Engineer: The target is a bacterial barstar (barnase inhibitor) domain-containing protein: MKDFYVGFEGEPEIRFVVNGVGVPEQVLRIWDGYFDAIVERIELESGQWTGLALPYHLHEGWYDGAPWKVPDLVHVLGQWRRIRTAGLSPQCLEVHAAVLELLNTAVECNAEVWISEE
The starting design is a 93-residue minibinder: GIKEVALGFLDDLIEAVSEGAKTSPALREVLENAKKKREEVEAKPSLTEYQASRARRQVAHFAYGIMKRHGFEDLAKILENLVLKYVEALKAQ

Predicted starting complex, target first:
């Protein structure tokens, strides 16, 4: 599993956790700054934030002491895939690709994805 | 610049909750938290984009949680729009 948090001890960490029947638990660790640079590029859908964008910006349920379960993985996967990557740093590009791969795997395996900030 | 965007969000939120804070202890907590963050941001000579984003999110998360738990739905909607405005303003930097 890739780890994009090394060297950022004491800083906020975003974790993606994949869980499913017959699927090994998979954890992706990301410094919040890399995640922030990417998520801020998510476009509005019909004038509203949807998917990952809403809880990230407003924390309704995201960091309230418990991990947030992604409610519609296919939608979130599409949202993440559509993020425009031009101008992202090499590290952010690797993070974007790793999250995309994790989401693809979760959809293919019919697994759950949970997101938290540590 | 980046610092002005961060202060703009905080100023707009402070203005939005100031009247309610006169009669609501919950909104007074929102007001005081925003003022505290504003002082911290203003004291810095500059901010990175990430620092501005983090400052906004910390205050917005606290405010939104209180607004939703206490049924301030109109204010919660105003905050959603403020967050959108300043996310876009920061991108324009």
């Amino acid at each position: 599993m890739k780890d994009f948090y090394v060297g950022f001890e004491g800083e906020p960490e975003i974790r993606f956790v994949v869980n499913g029947v017959g699927v090994p638990e998979q954890v992706l660790r990301i410094w919040d700054g890399y995640f922030d640079a990417i998520v801020e590029r998510i476009e509005l859908e019909s004038g509203q934030w949807t998917g990952l964008a809403l809880p990230y910006h407003l924390h309704e349920g995201w960091y309230d002491g418990a991990p947030w379960k992604v409610p519609d993985l296919v939608h979130v996967l599409g949202q993440w895939r559509r993020i425009r990557t031009a101008g992202l740093s090499p590290q952010c590009l690797e993070v974007h690709a790793a999250v995309l791969e994790l989401l693809n795997t979760a959809v293919e395996c019919n697994a759950e994805v949970w997101i938290s900030e540590e | 610049g980046i610092k002005e965007v961060a202060l703009g969000f905080l100023d707009d939120l402070i203005e939005a909750v100031s009247e309610g804070a006169k009669t609501s202890p919950a909104l007074r907590e929102v007001l005081e938290n925003a003022k505290k963050k504003r002082e911290e941001v203003e004291a810095k000579p500059s901010l990175t984009e990430y620092q501005a984003s983090r400052a906004r999110r910390q205050v917005a998360h606290f405010a939104y949680g209180i607004m939703k738990r206490h049924g301030f739905e109109d204010l919660a909607k105003i905050l959603e729009n403020l967050v959108l405005k300043y996310v876009e303003a920061l991108k324009a930097q």
Where do they meet?

Analyst: The binder's third helix faces an acidic patch formed by the target's Asp32, Asp36, Glu40 and Glu117. Its fourth helix lies against the target's more hydrophobic Leu44, Trp49 and Leu58. All structures and binding effects here are predicted rather than measured.

Engineer: What does the swap Y50L do in the binder's third helix?

Analyst: The design ranks far lower than the start. Tyr50 rests against the target's Trp31, Asp32, Gly33 and Asp36 and hydrogen-bonds to Asp32. With leucine, the binder cannot be reliably placed, perhaps because it needs the broad ring, the hydroxyl or both.

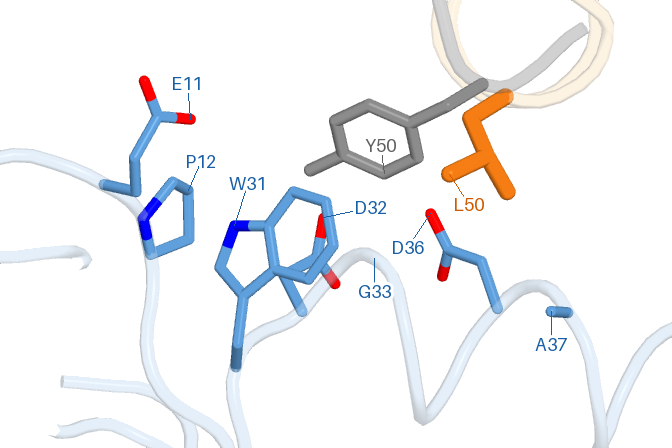
Y50L near target Trp31, Asp32 and Asp36, with the old side chain gray, the new one orange and target residues blue. Here and below, any dashes link polar atoms that lie close in one sampled model; the discussion ignores those that don't recur across predictions.

Engineer: And H61Y, further along that helix?

Analyst: It is predicted to weaken binding greatly. His61 hydrogen-bonds to the target's backbone at Tyr56 and His57 and touches its Leu58, His59 and Tyr63. No dependable complex emerges with tyrosine, whose longer side chain may not suit such a close approach to the backbone.

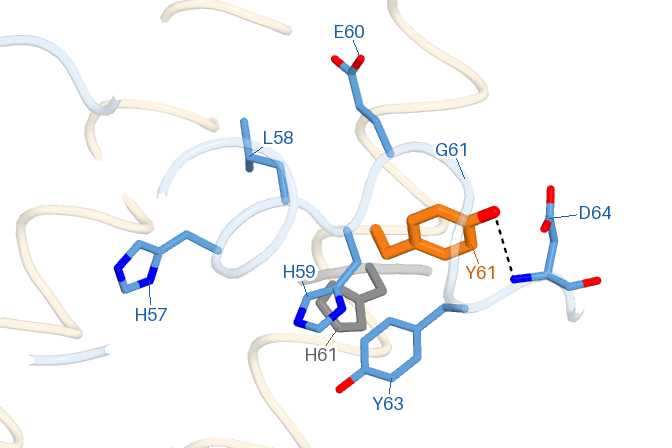
H61Y beside target His57, Leu58, His59 and Tyr63.

Engineer: How does R54H, also in the third helix, fare?

Analyst: It is expected to reduce affinity sharply. Arg54 forms salt bridges with the target's Asp32 and Glu117 and lies against its Pro12. Histidine is shorter and mostly neutral, so it probably cannot link the two acids, and the binder's placement becomes uncertain.

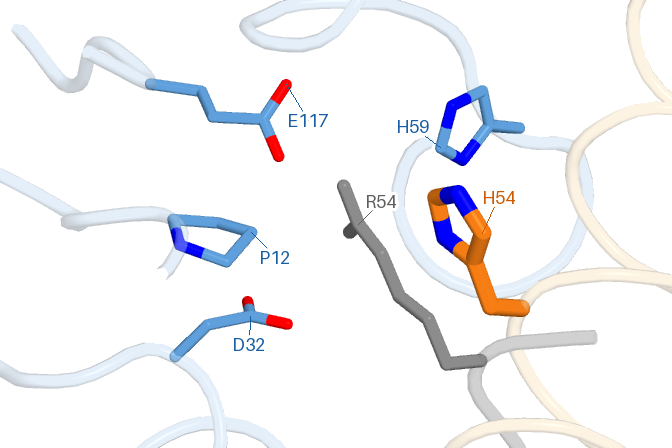
R54H with target Pro12, Asp32 and Glu117.

Engineer: What about V83H in the fourth helix?

Analyst: That design is expected to be a much weaker binder. Val83 offers a small nonpolar surface to the target's Trp49. Histidine is larger and more polar, so it plausibly fits poorly there, though the modelled arrangement is too uncertain to show how.

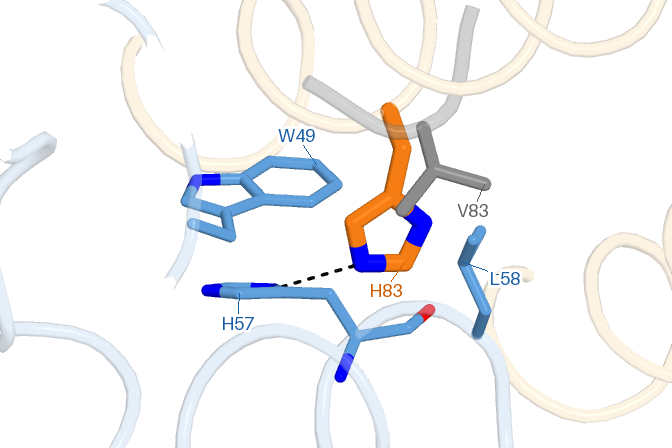
V83H near target Trp49, His57 and Leu58.

Engineer: Suppose R57H in the third helix comes with V87T in the fourth?

Analyst: Together they rank far lower, so the start remains the best design so far. Arg57 pairs with the target's Asp32 and Asp36 and hydrogen-bonds to its Tyr56, while Val87 touches the target's Trp49 and His57. The new design has no trustworthy binding geometry. Lost charge, added polarity beside the tryptophan, or both could be responsible.

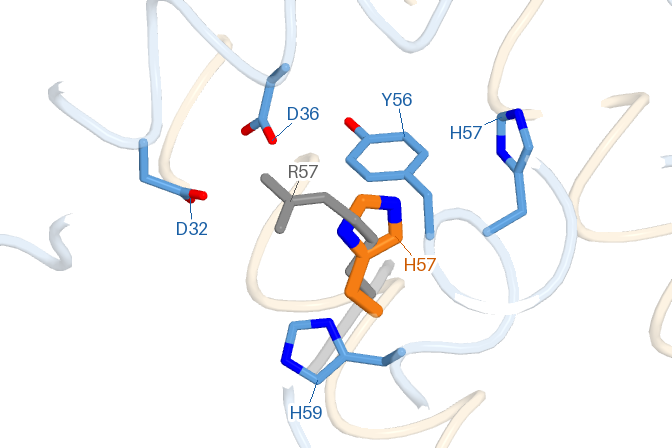
R57H among target Asp32, Asp36 and Tyr56.

Engineer: What happens with S53R in the third helix?

Analyst: This design ranks higher and becomes the best design so far. Ser53 hydrogen-bonds to the target's Asp36 and Glu40; arginine lies along both and forms a salt bridge with Asp36. Elsewhere, the binder loses hydrogen bonds from Arg57 to target Tyr56 and from Lys91 to target Glu40, plus Val87's contact with target His57. A long, positive side chain over the acidic patch apparently outweighs those losses.

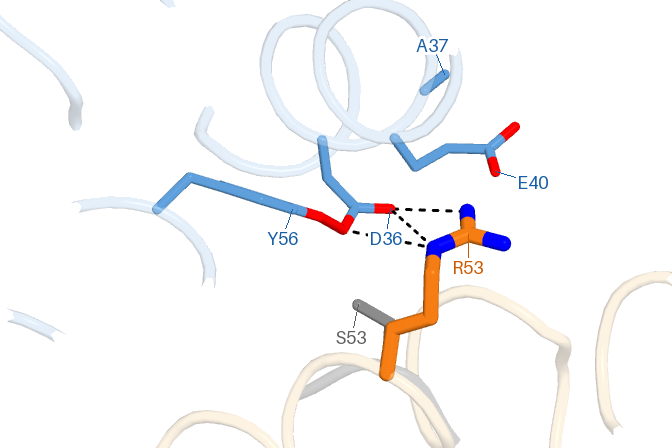
S53R beside target Asp36 and Glu40.

Engineer: With Arg53 carried forward, what does R54N do next door?

Analyst: It is expected to hurt badly. Before the swap, Arg54 still bridges the target's Asp32 and Glu117; with asparagine there is no convincing complex. Both asparagine and histidine can form hydrogen bonds, which suggests that polarity alone cannot replace arginine's reach and charge here.

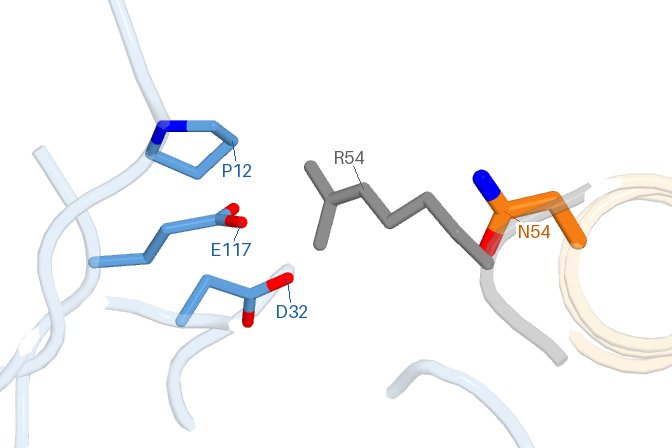
R54N near target Pro12, Asp32 and Glu117.

Engineer: And R53K together with R57E, a helical turn apart?

Analyst: Binding is predicted to weaken greatly. Both arginines pair with the target's Asp36, and Arg57 also with its Asp32. After the swaps, the binder's position is unresolved. Lysine keeps the positive charge, whereas glutamate would face other acids, so repulsion is a plausible cause, but neither swap is isolated.

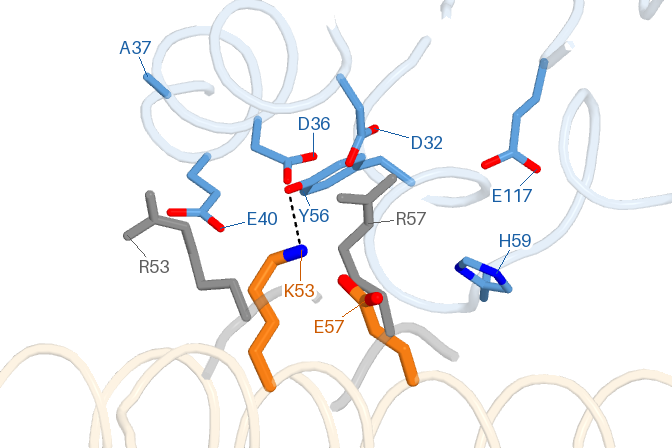
R53K and R57E with target Asp32, Asp36 and Glu40.

Engineer: How about E80Y in the fourth helix?

Analyst: It is expected to enhance affinity, and it is kept. Glu80 touches only the target's Leu58. Tyrosine retains that contact, settles against the target's Trp49 and hydrogen-bonds to that residue's backbone. An aromatic ring with a polar tip seems to suit this hydrophobic surface better than a carboxylate does.

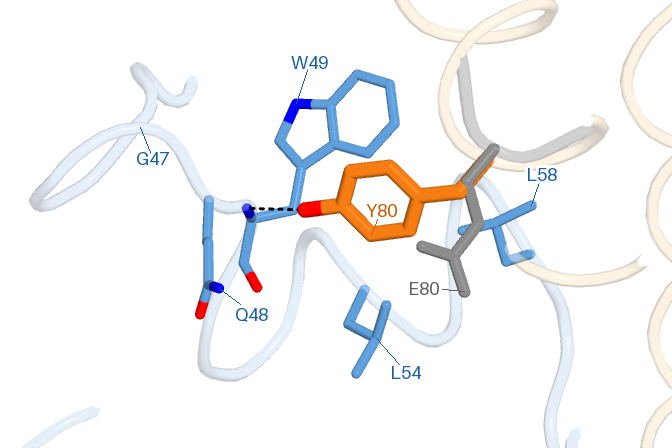
E80Y beside target Trp49 and Leu58.

Engineer: What comes of G65A in the third helix with K91R in the fourth?

Analyst: The pair is predicted to strengthen binding, and both join the best design so far. Lys91 only grazes the target's Glu40, whereas arginine hydrogen-bonds to its backbone and forms salt bridges with target Glu40 and Glu43. Neither glycine nor alanine at 65 makes a consistent target contact here, though alanine generally steadies a helix. Either swap could contribute.

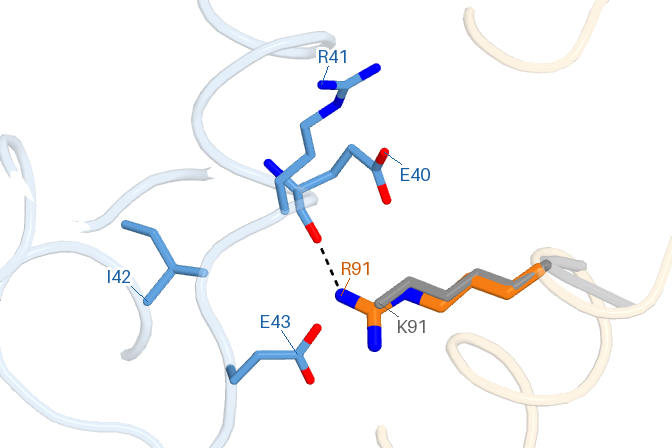
K91R near target Glu40 and Glu43.

Engineer: Back in the third helix, what does H61I do?

Analyst: The design ranks lower, so histidine stays. Isoleucine still touches the target's Leu58 and His59, but cannot make the hydrogen bonds His61 now forms with the target's backbone at Pro55 and Tyr56. The binder's Arg57 also trades its salt bridge to target Asp36 for one to Glu117, among other shifts. Filling the space appears insufficient without histidine's well-placed polar atoms.

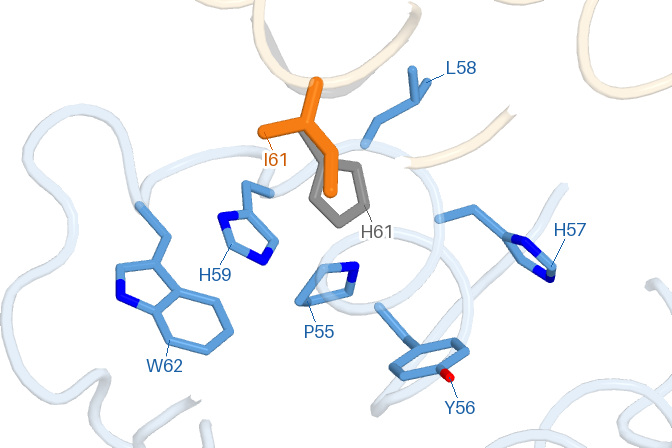
H61I with target Pro55, Tyr56, Leu58 and His59.

Engineer: And P45E in a binder loop, combined with L84V in the fourth helix?

Analyst: They are expected to help, and both are carried forward. Position 45 has no lasting target contact before or after, and valine touches the target's Leu44 and Trp49 just as leucine does. The binder's Arg91 gains a hydrogen bond to the backbone of target Ile42, but contacts at the swapped positions do not explain the result.

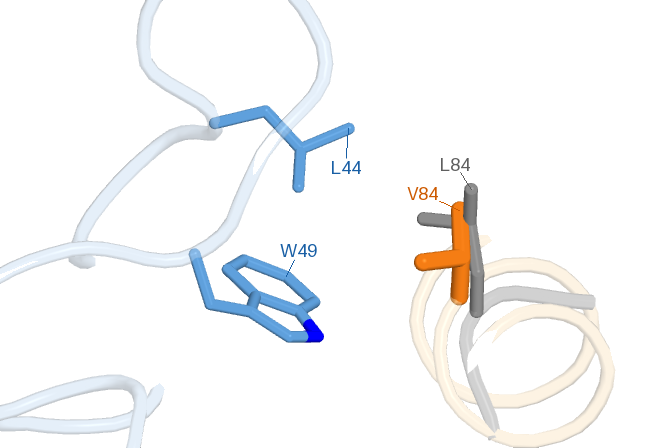
L84V beside target Leu44 and Trp49.

Engineer: What is the effect of R53E in the third helix?

Analyst: This is expected to be a far weaker binder. Arg53 lies across the target's Asp36 and Glu40, and with glutamate no reliable complex is found. Arginine ranks above serine at this position while glutamate fares very poorly, consistent with the patch attracting positive charge and repelling negative charge.

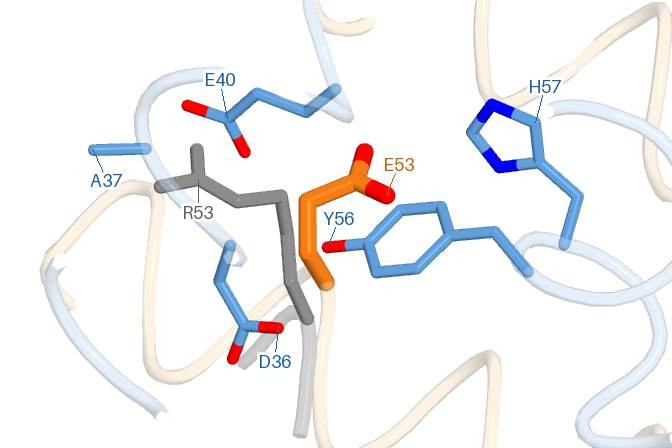
R53E near target Asp36 and Glu40.

Engineer: What if R53K is paired with R57Q in that helix?

Analyst: It ranks far below the best design so far. The arginines supply salt bridges to the target's Asp32 and Asp36, and without them the binder's placement is doubtful. Glutamine is neutral, so an added negative charge cannot explain this result. Position 57 may need its positive charge, but lysine at 53 could also be at fault.

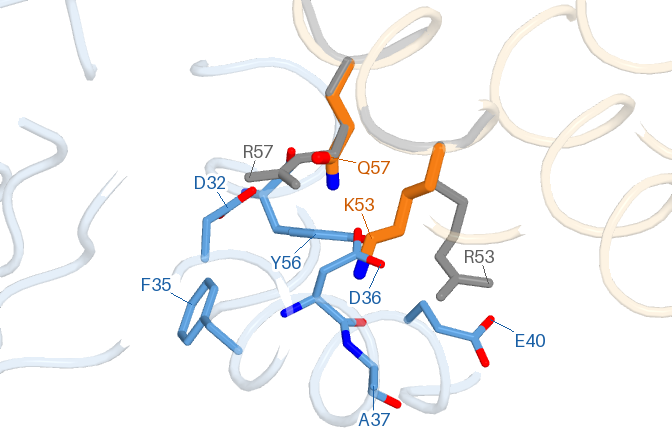
R53K and R57Q laid onto the earlier design's pose, with target Asp32, Asp36, Glu40 and Tyr56.

Engineer: How does L79H do in the fourth helix?

Analyst: It is expected to reduce affinity greatly. Leu79 merely brushes the target's Leu58, and histidine makes no persistent contact. Elsewhere, the binder's His61 loses hydrogen bonds to target Tyr56 and His59 and gains one to Leu58. The direct contacts do not explain so large an effect; leucine may support the binder's own fold.

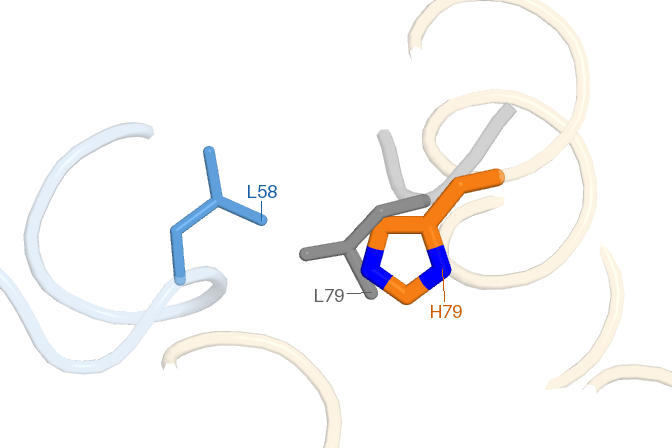
L79H with target Leu58.

Engineer: What about A65G with R91K, restoring both starting residues?

Analyst: The reversal is expected to hurt, so neither swap is kept. Ala65 now touches the target's Tyr63, a contact glycine lacks, although the binder's Arg69 picks one up. Arg91 bonds to the target's backbone at Glu40 and Ile42 and pairs with its Glu40 and Glu43, whereas lysine scarcely reaches Glu40. This again favors alanine and arginine together without separating their contributions.

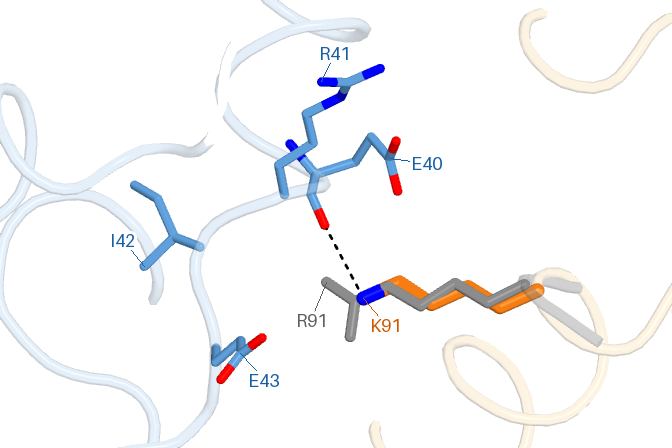
R91K beside target Glu40, Ile42 and Glu43.

Engineer: Which design is best overall?

Analyst: The one carrying P45E, S53R, G65A, E80Y, L84V and K91R, which ranks far higher than the start and has a confidently predicted interface: GIKEVALGFLDDLIEAVSEGAKTSPALREVLENAKKKREEVEAKESLTEYQARRARRQVAHFAYAIMKRHGFEDLAKILYNLVVKYVEALRAQ

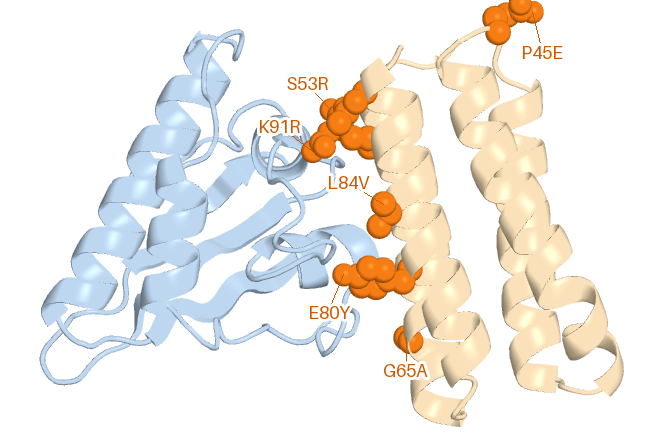
The whole final complex, with the target pale blue, the binder pale orange and side chains that differ from the start as orange spheres.

Engineer: So what does this target want from a binder?

Analyst: The predictions favor arginines at binder positions 53, 54 and 57, facing the target's Asp32, Asp36, Glu40 and Glu117. They also favor Arg91, together with Ala65, with the arginine reaching the target's Glu40 and Glu43. Tyrosines at binder positions 50 and 80 and histidine at 61 each combine close packing with hydrogen bonding. Valines at 83, 84 and 87 give a compact nonpolar face to the target's Leu44, Trp49 and His57.

The predictions argue against acids opposite the acidic patch, shorter neutral replacements for the arginines, leucine at 50, tyrosine or isoleucine at 61, and histidine in place of the binder's nonpolar Leu79 or Val83.